Designing a nanobody against a Pseudonocardia anti-sigma factor antagonist

The target is an anti-sigma factor antagonist from Pseudonocardia, or possibly one domain of it: MSDGDHPTMSVAVRQENETTTVVTVQGEVDLLTARQLMDALEQVWLERPQVTCVVIDLSGVTFLGSSGLGVLADLAGRTTSHTPGGIGPAVRLVAPKDNDAVIRPWTTMNLQQILPLHEDVESALAAS

The starting nanobody, numbered sequentially along its chain: QVQLVESGGGLVQAGGSLRLSCAASGRTFSLYAMGWFRRAPGKEREFVATIFLSSGFAFYTDSVKGRFTISRDHAKNTVSLQMNSLRPEDTAVYYCAAALSPYGFDYAEEMDYWGQGTRVTVSA

Here is the predicted structure of the unmutated complex.
């Protein structure tokens, strides 16, 4: 596998509005790419302090391994608890019900208890 | 720079219970996760349970789901493993482990710190 080049996973970031960012993940999230995903998510928080909601769109994910599940399990705690008088952004996850690569490990590990899945980005945005 | 001290192992009859504890000291603010692995005689270490310190969310290997519960105590930097309905195949040395990254919570090679282990023996 190429160093520094991860053609099996990509992350794209767009501003939906002044307070909401959408992060779209494509491909395989495994031991080799999970750091790249974590780094991209952390950069959103560093670069956009006005953001109060981050939507993570996993609809293009084709494999979600334990390393990706770990990143998301860690993320769930970090977004809800950090500064006095300030709250980290809400995190909402998107995966269509027919995306078995995400849905199956998600439900098997019961991760929906801490990070529920939305069907699409429109639904995730409406949930506030 | 993290030290892990386990306690609570011992001999118990099948169907019984034990509670293992792991106290972490040192630079514990850098830890993402703590958990338990075990090594049965003649086998490699295997994942048992890991808890993520930020969320409190826990992952378990299939053979212990419903019988074992991992929990944390933030105030004491302690992670506990409550083991119920023990079976002879749970016999192993149980190791506390801690990770500086969230990757591979079920993979021993991704753990950065280990305790010395505590022996659990479950008699038929």

All structures and binding effects here are computed estimates, and confirming them would take experiments.

Problem. How does F105L, which swaps an aromatic ring in the binder's CDR3 for a smaller aliphatic group, affect predicted binding?

Solution. Predicted binding is much weaker. In the starting design, which serves as the reference until a variant improves on it, Phe105 rests against target Ser66 and Gly70. With leucine, the complex cannot be modelled reliably. Glycine leaves the helix surface exposed, and a broad ring may cover it better.

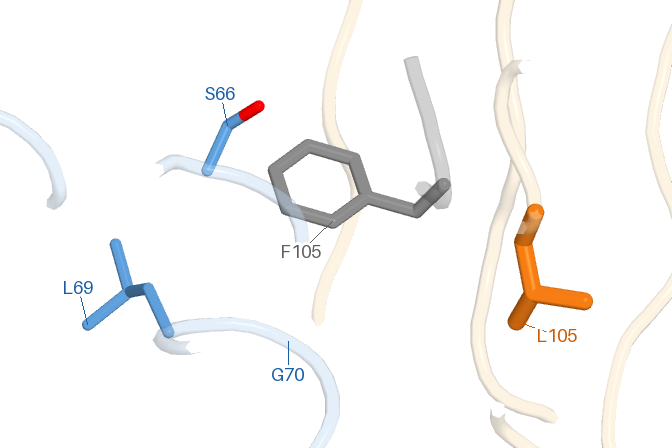
F105L is shown near target Ser66, Leu69 and Gly70, with the old side chain gray, the new one orange and target residues blue. These views use one predicted model apiece and draw its polar contacts as dashes; only those that persist from model to model count as bonds in the text.

Problem. What happens when Y103W enlarges a nearby CDR3 ring?

Solution. The calculation strongly disfavors it. Binder Tyr103 lies against Ala34, Arg35, Ser67 and Val71, all in target helices. Tryptophan may be too bulky for that space, though the variant gives no dependable structure in which to check.

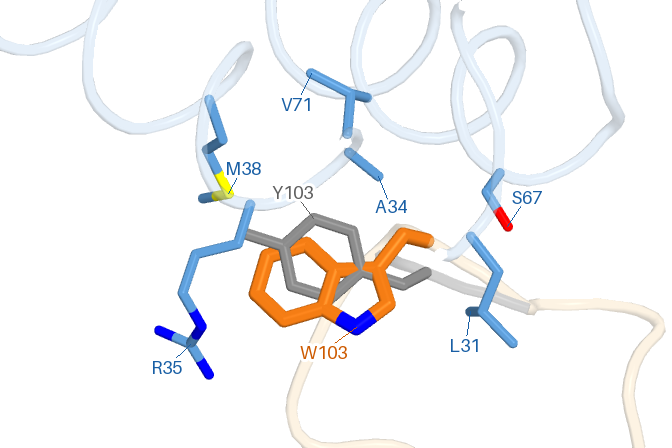
Y103W is shown with target Ala34, Arg35, Ser67 and Val71.

Problem. E110R reverses a charge in CDR3. How does the variant fare?

Solution. The edit is predicted to diminish binding sharply, and the binder's placement becomes uncertain. Its original Glu110 touches Leu31 in a target loop and forms no salt bridge to the target, so the contacts do not explain so large a loss.

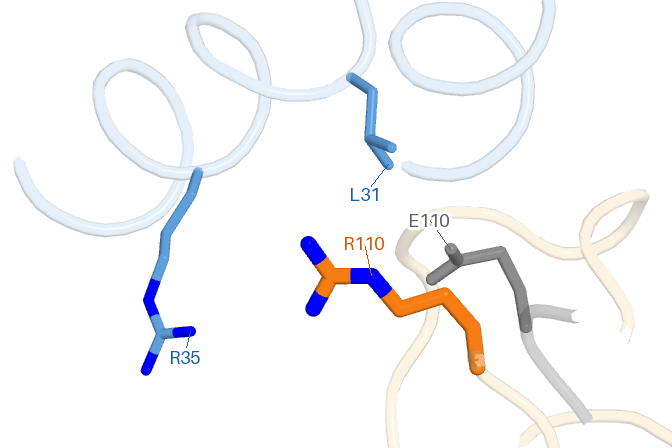
E110R appears beside target Leu31 and Arg35.

Problem. What does P102R, a long cationic side chain in place of a CDR3 proline, do?

Solution. It makes predicted binding far weaker. Binder Pro102 nestles against target Met38, Val71 and Asp74. Although that aspartate could in principle pair with arginine, no trustworthy arrangement emerges. Proline's compact shape and its restraint on the loop probably matter more.

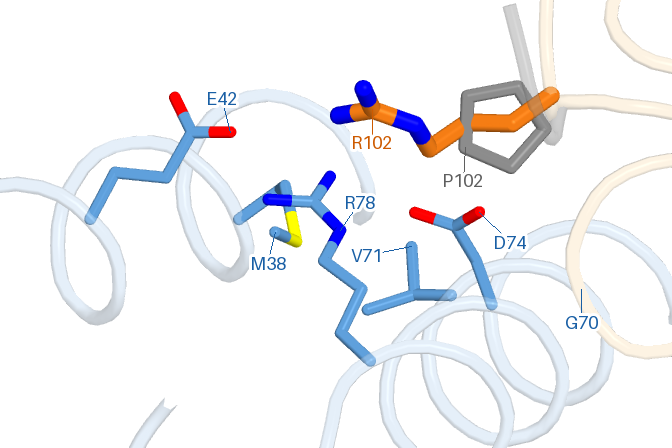
P102R is drawn among target Met38, Val71 and Asp74.

Problem. S55A removes a hydroxyl from CDR2. What is the predicted effect?

Solution. This variant is heavily disfavored by the calculation, and the starting design remains the reference. Binder Ser55 hydrogen-bonds to the backbone of target Ala73 and touches Ala76. With alanine, the model finds no convincing binding mode, perhaps because the hydroxyl is lost with no added surface to compensate.

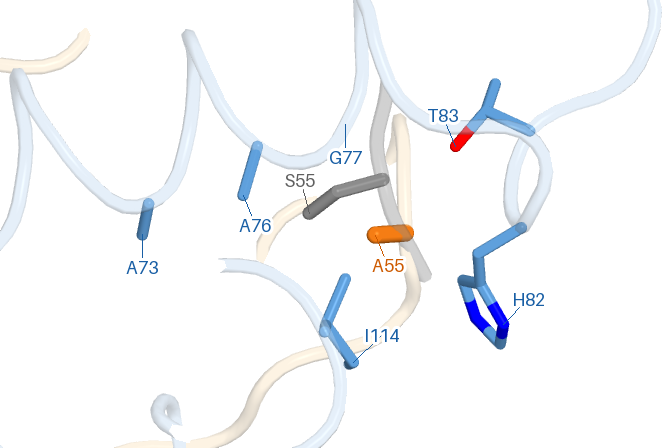
S55A is shown near target Ala73, Ala76 and Gly77.

Problem. How does Y32R, which puts a positive charge in CDR1, compare with the reference?

Solution. Predicted binding is stronger, and Y32R is carried forward. Binder Tyr32 leans on target Met38 and Asp74, whereas arginine forms salt bridges with Glu42 and Asp74. Pairing with these acids apparently outweighs the repulsion from nearby target Arg78. The backbone of binder Tyr103 also gains a hydrogen bond to target Ser67.

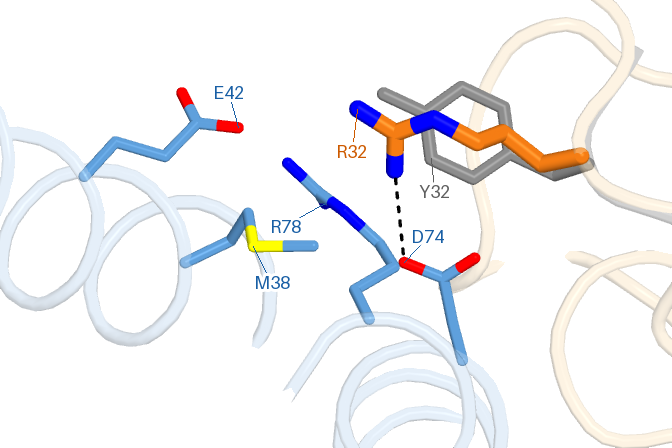
Y32R appears with target Met38, Glu42, Asp74 and Arg78.

Problem. In this new reference, what follows when Y103F takes the hydroxyl off a CDR3 ring?

Solution. Predicted binding is about the same, so tyrosine stays. Phenylalanine keeps the contacts with target Ala34, Arg35 and Ser67 and adds Met38 and Val71, while the hydrogen bond from its backbone to Ser67 is absent. Together with Y103W, this suggests that ring size matters more here than the hydroxyl.

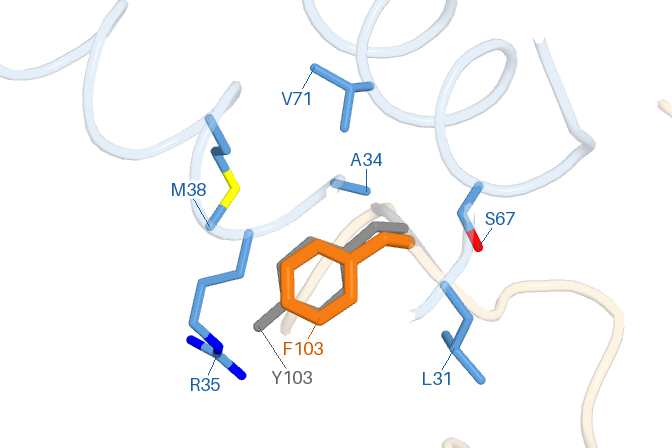
Y103F is drawn with target Ala34, Arg35, Met38, Ser67 and Val71.

Problem. F52L trades a CDR2 ring for a branched aliphatic side chain. How does the calculation respond?

Solution. It shows no clear preference, and the reference is unchanged. Leucine meets target Gly70, Ala73 and Asp74 just as phenylalanine does, although binder Ser55 loses touch with target Ala76. This position does not seem to need an aromatic ring.

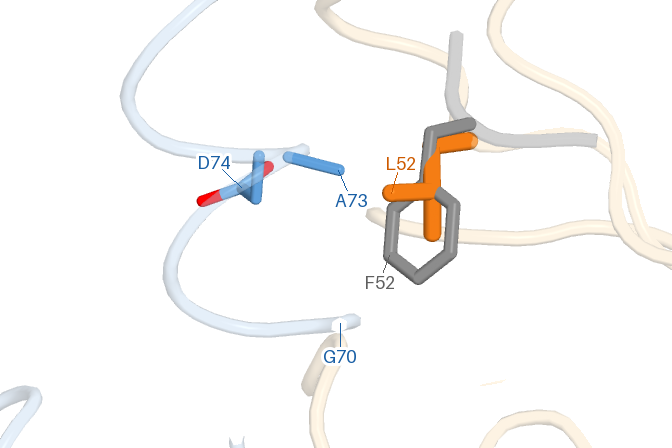
F52L is shown against target Gly70, Ala73 and Asp74.

Problem. What comes of F105W, which gives this CDR3 position a larger ring system?

Solution. The edit is predicted to boost binding and joins the reference. Phenylalanine contacts target Ser66 and Gly70. Tryptophan stays against Ser66, hydrogen-bonds to its backbone and reaches target Met109 in place of Gly70. Unlike leucine, the indole keeps a flat aromatic face and adds an NH donor, which plausibly accounts for the gain.

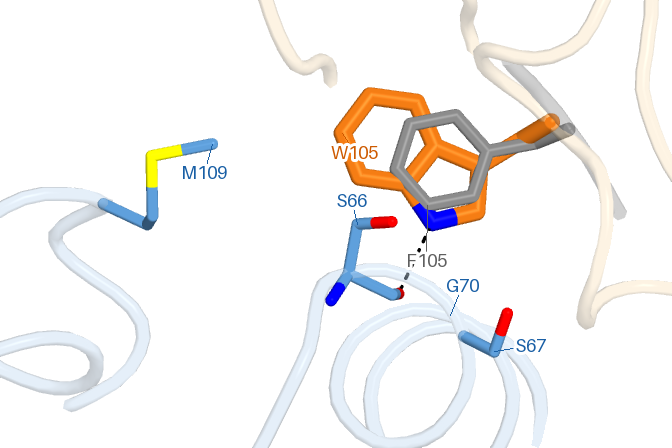
F105W appears near target Ser66, Gly70 and Met109.

Problem. F57D puts a small acid in place of a CDR2 ring. What is the result?

Solution. Predicted binding is much weaker. Binder Phe57 covers target Asn110, Leu111 and Ile114, while aspartate touches Ala73 and Ile114. Binder Ser54 also loses a hydrogen bond to target Asp74. A carboxylate is costly to remove from water and probably suits this largely nonpolar patch poorly.

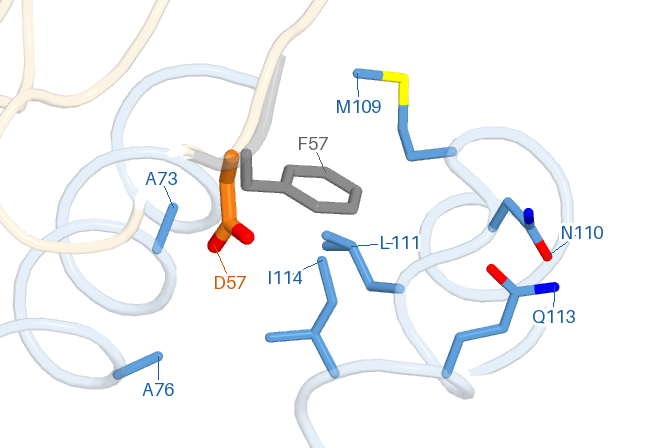
F57D is drawn with target Ala73, Asn110, Leu111 and Ile114.

Problem. R32K exchanges one positive side chain for another in CDR1. How do they compare?

Solution. Lysine is disfavored by the calculation, so arginine stays. In the current reference, binder Arg32 forms a salt bridge with target Asp74. Lysine loses that bridge yet remains near the like charge of target Arg78. Arginine's longer reach and broad guanidinium group seem to matter beyond charge alone.

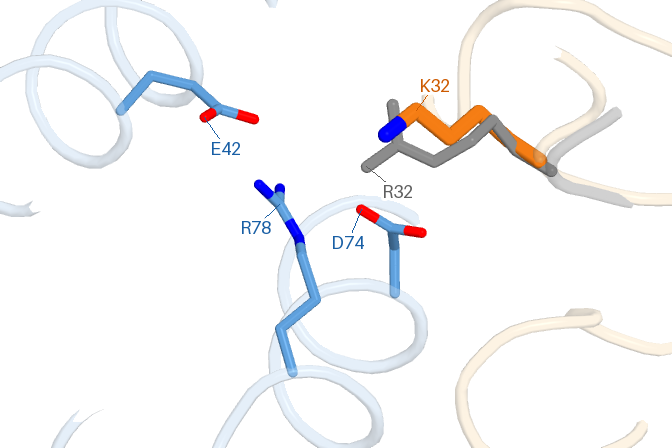
R32K is shown beside target Glu42, Asp74 and Arg78.

Problem. How does P102F, a large nonpolar replacement for the CDR3 proline, fare?

Solution. It is predicted to diminish binding greatly. Phenylalanine retains proline's contacts with target Met38, Val71 and Asp74 and adds Gly70. However, binder Phe52, Tyr103 and Tyr107 lose their packing against target Asp74, Ser67 and Leu31, respectively. Extra bulk or a changed loop shape may unseat the neighbors, which would also fit P102R.

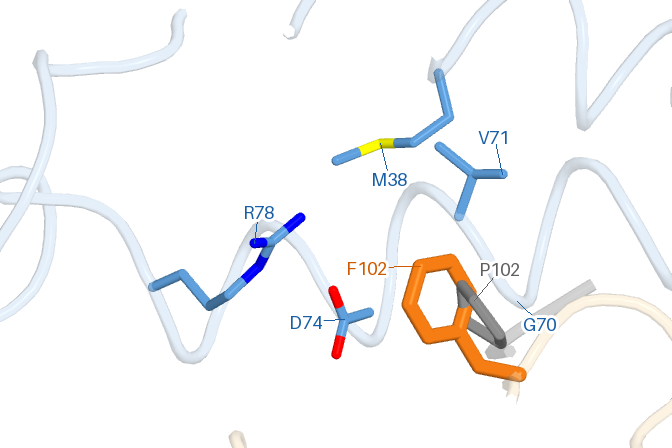
P102F appears among target Met38, Gly70, Val71 and Asp74.

Problem. What does F52I, with a side chain that branches close to the CDR2 backbone, do to predicted binding?

Solution. Predicted binding is stronger, and this variant becomes the reference. Isoleucine keeps the contacts with target Ala73 and Asp74 but gives up Gly70. Binder Phe59 and Pro102 now reach that glycine, and binder Phe57 gains target Ala73. Since leucine is neutral here, isoleucine's particular shape may be what lets its neighbors settle against the helix.

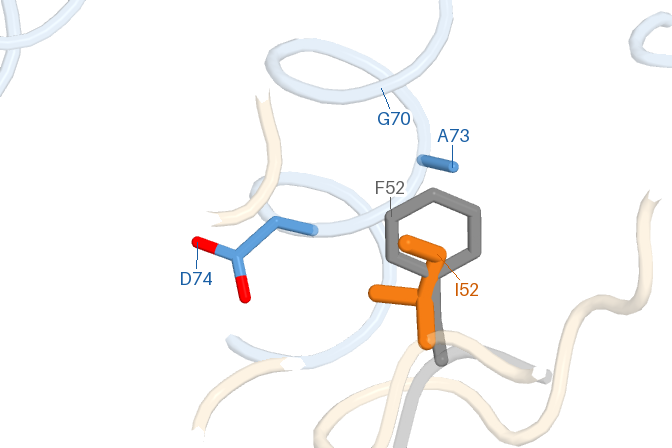
F52I is drawn against target Gly70, Ala73 and Asp74.

Problem. F57T brings a small, uncharged polar residue into CDR2. What is the outcome?

Solution. The calculation disfavors it. Threonine touches only target Ala73, giving up the ring's contacts with Asn110, Leu111 and Ile114. Binder Arg32 also loses its salt bridge to target Glu42, and binder Phe59 parts from target Gly70 and Ala73. With aspartate disfavored too, a large hydrophobic side chain appears valuable here.

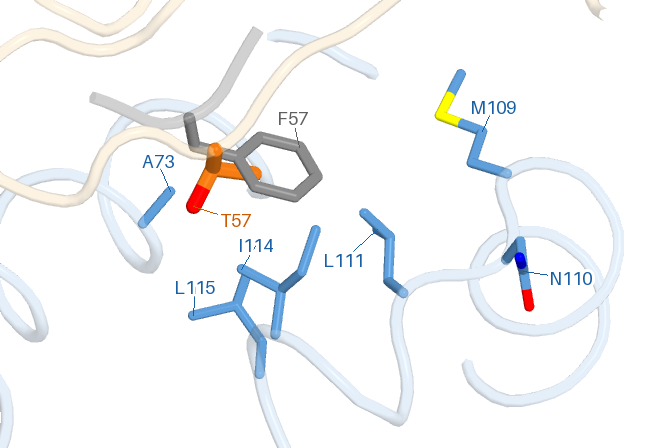
F57T is shown with target Ala73, Asn110, Leu111 and Ile114.

Problem. What happens when S55V replaces a CDR2 serine with a branched nonpolar residue?

Solution. Predicted binding is essentially unchanged, and serine is kept. Valine lacks the hydrogen bond to the backbone of target Ala73 but contacts target Ala76, Gly77, His82 and Ile114, while binder Phe57 slips off Ala73. The added packing may repay the lost bond in a way alanine cannot, though S55A was made in a different reference.

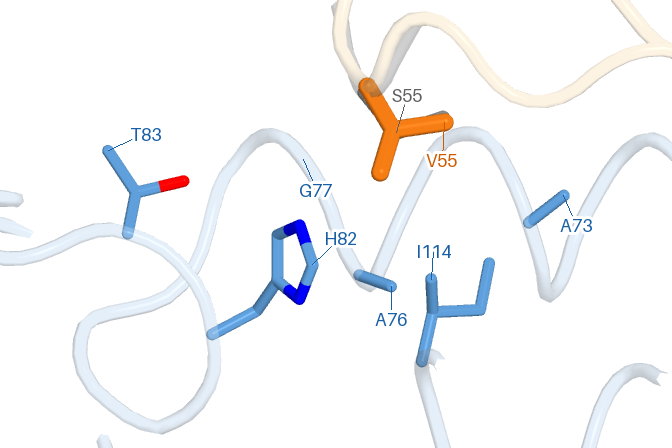
S55V appears near target Ala73, Ala76, Gly77, His82 and Ile114.

Problem. Y107H substitutes a smaller, more polar ring in CDR3. How does it compare?

Solution. The calculation rates the two about equally, so the edit is not adopted. Both tyrosine and histidine lie against target Leu31, suggesting that either ring can supply this contact.

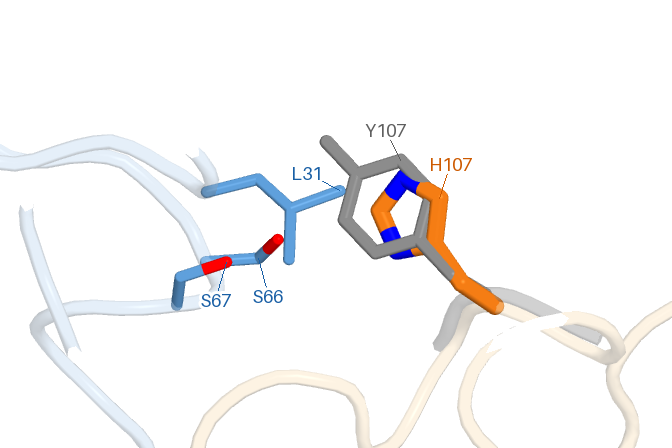
Y107H is drawn beside target Leu31, Ser66 and Ser67.

The best design overall carries Y32R, F105W and F52I. Its predicted binding is far stronger than that of the starting nanobody, and its interface is modelled with confidence.

Its sequence is: QVQLVESGGGLVQAGGSLRLSCAASGRTFSLRAMGWFRRAPGKEREFVATIILSSGFAFYTDSVKGRFTISRDHAKNTVSLQMNSLRPEDTAVYYCAAALSPYGWDYAEEMDYWGQGTRVTVSA

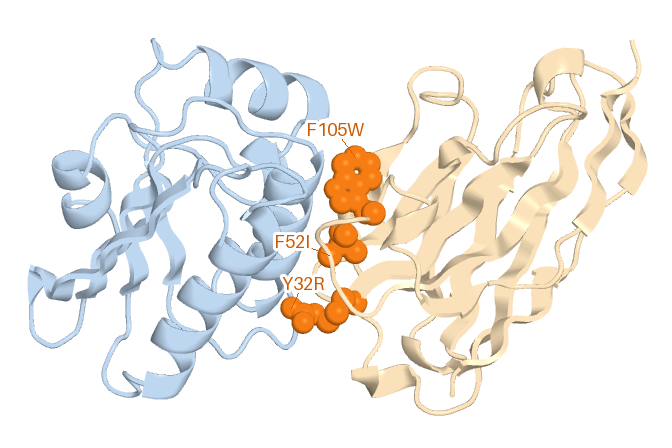
The whole final complex is shown with the target pale blue, the binder pale orange and the side chains changed by Y32R, F52I and F105W as orange spheres.

For this target, the predictions favor a binder that fits closely along the helix from Ser66 to Gly77, covering its small residues with nonpolar side chains and hydrogen-bonding to its backbone. Beside that surface, target Glu42 and Asp74 are best matched by arginine at binder position 32, ahead of tyrosine or lysine.

In the binder's CDR2, the calculation prefers isoleucine at 52 and a large hydrophobic residue at 57, facing target Leu111 and Ile114. Position 55 accepts either a hydrogen-bonding serine or a well-packed valine. In CDR3, it favors compact proline at 102, tyrosine or phenylalanine at 103, and tryptophan at 105 next to target Ser66, while 107 tolerates tyrosine or histidine. Binder Ser54 and Asp106 supply further hydrogen bonds and Phe59 adds packing, but no variant tests them.

The predictions argue against bulky replacements at binder position 102, tryptophan at 103, leucine at 105, small polar or acidic residues at 57, alanine at 55, and reversing the charge of Glu110.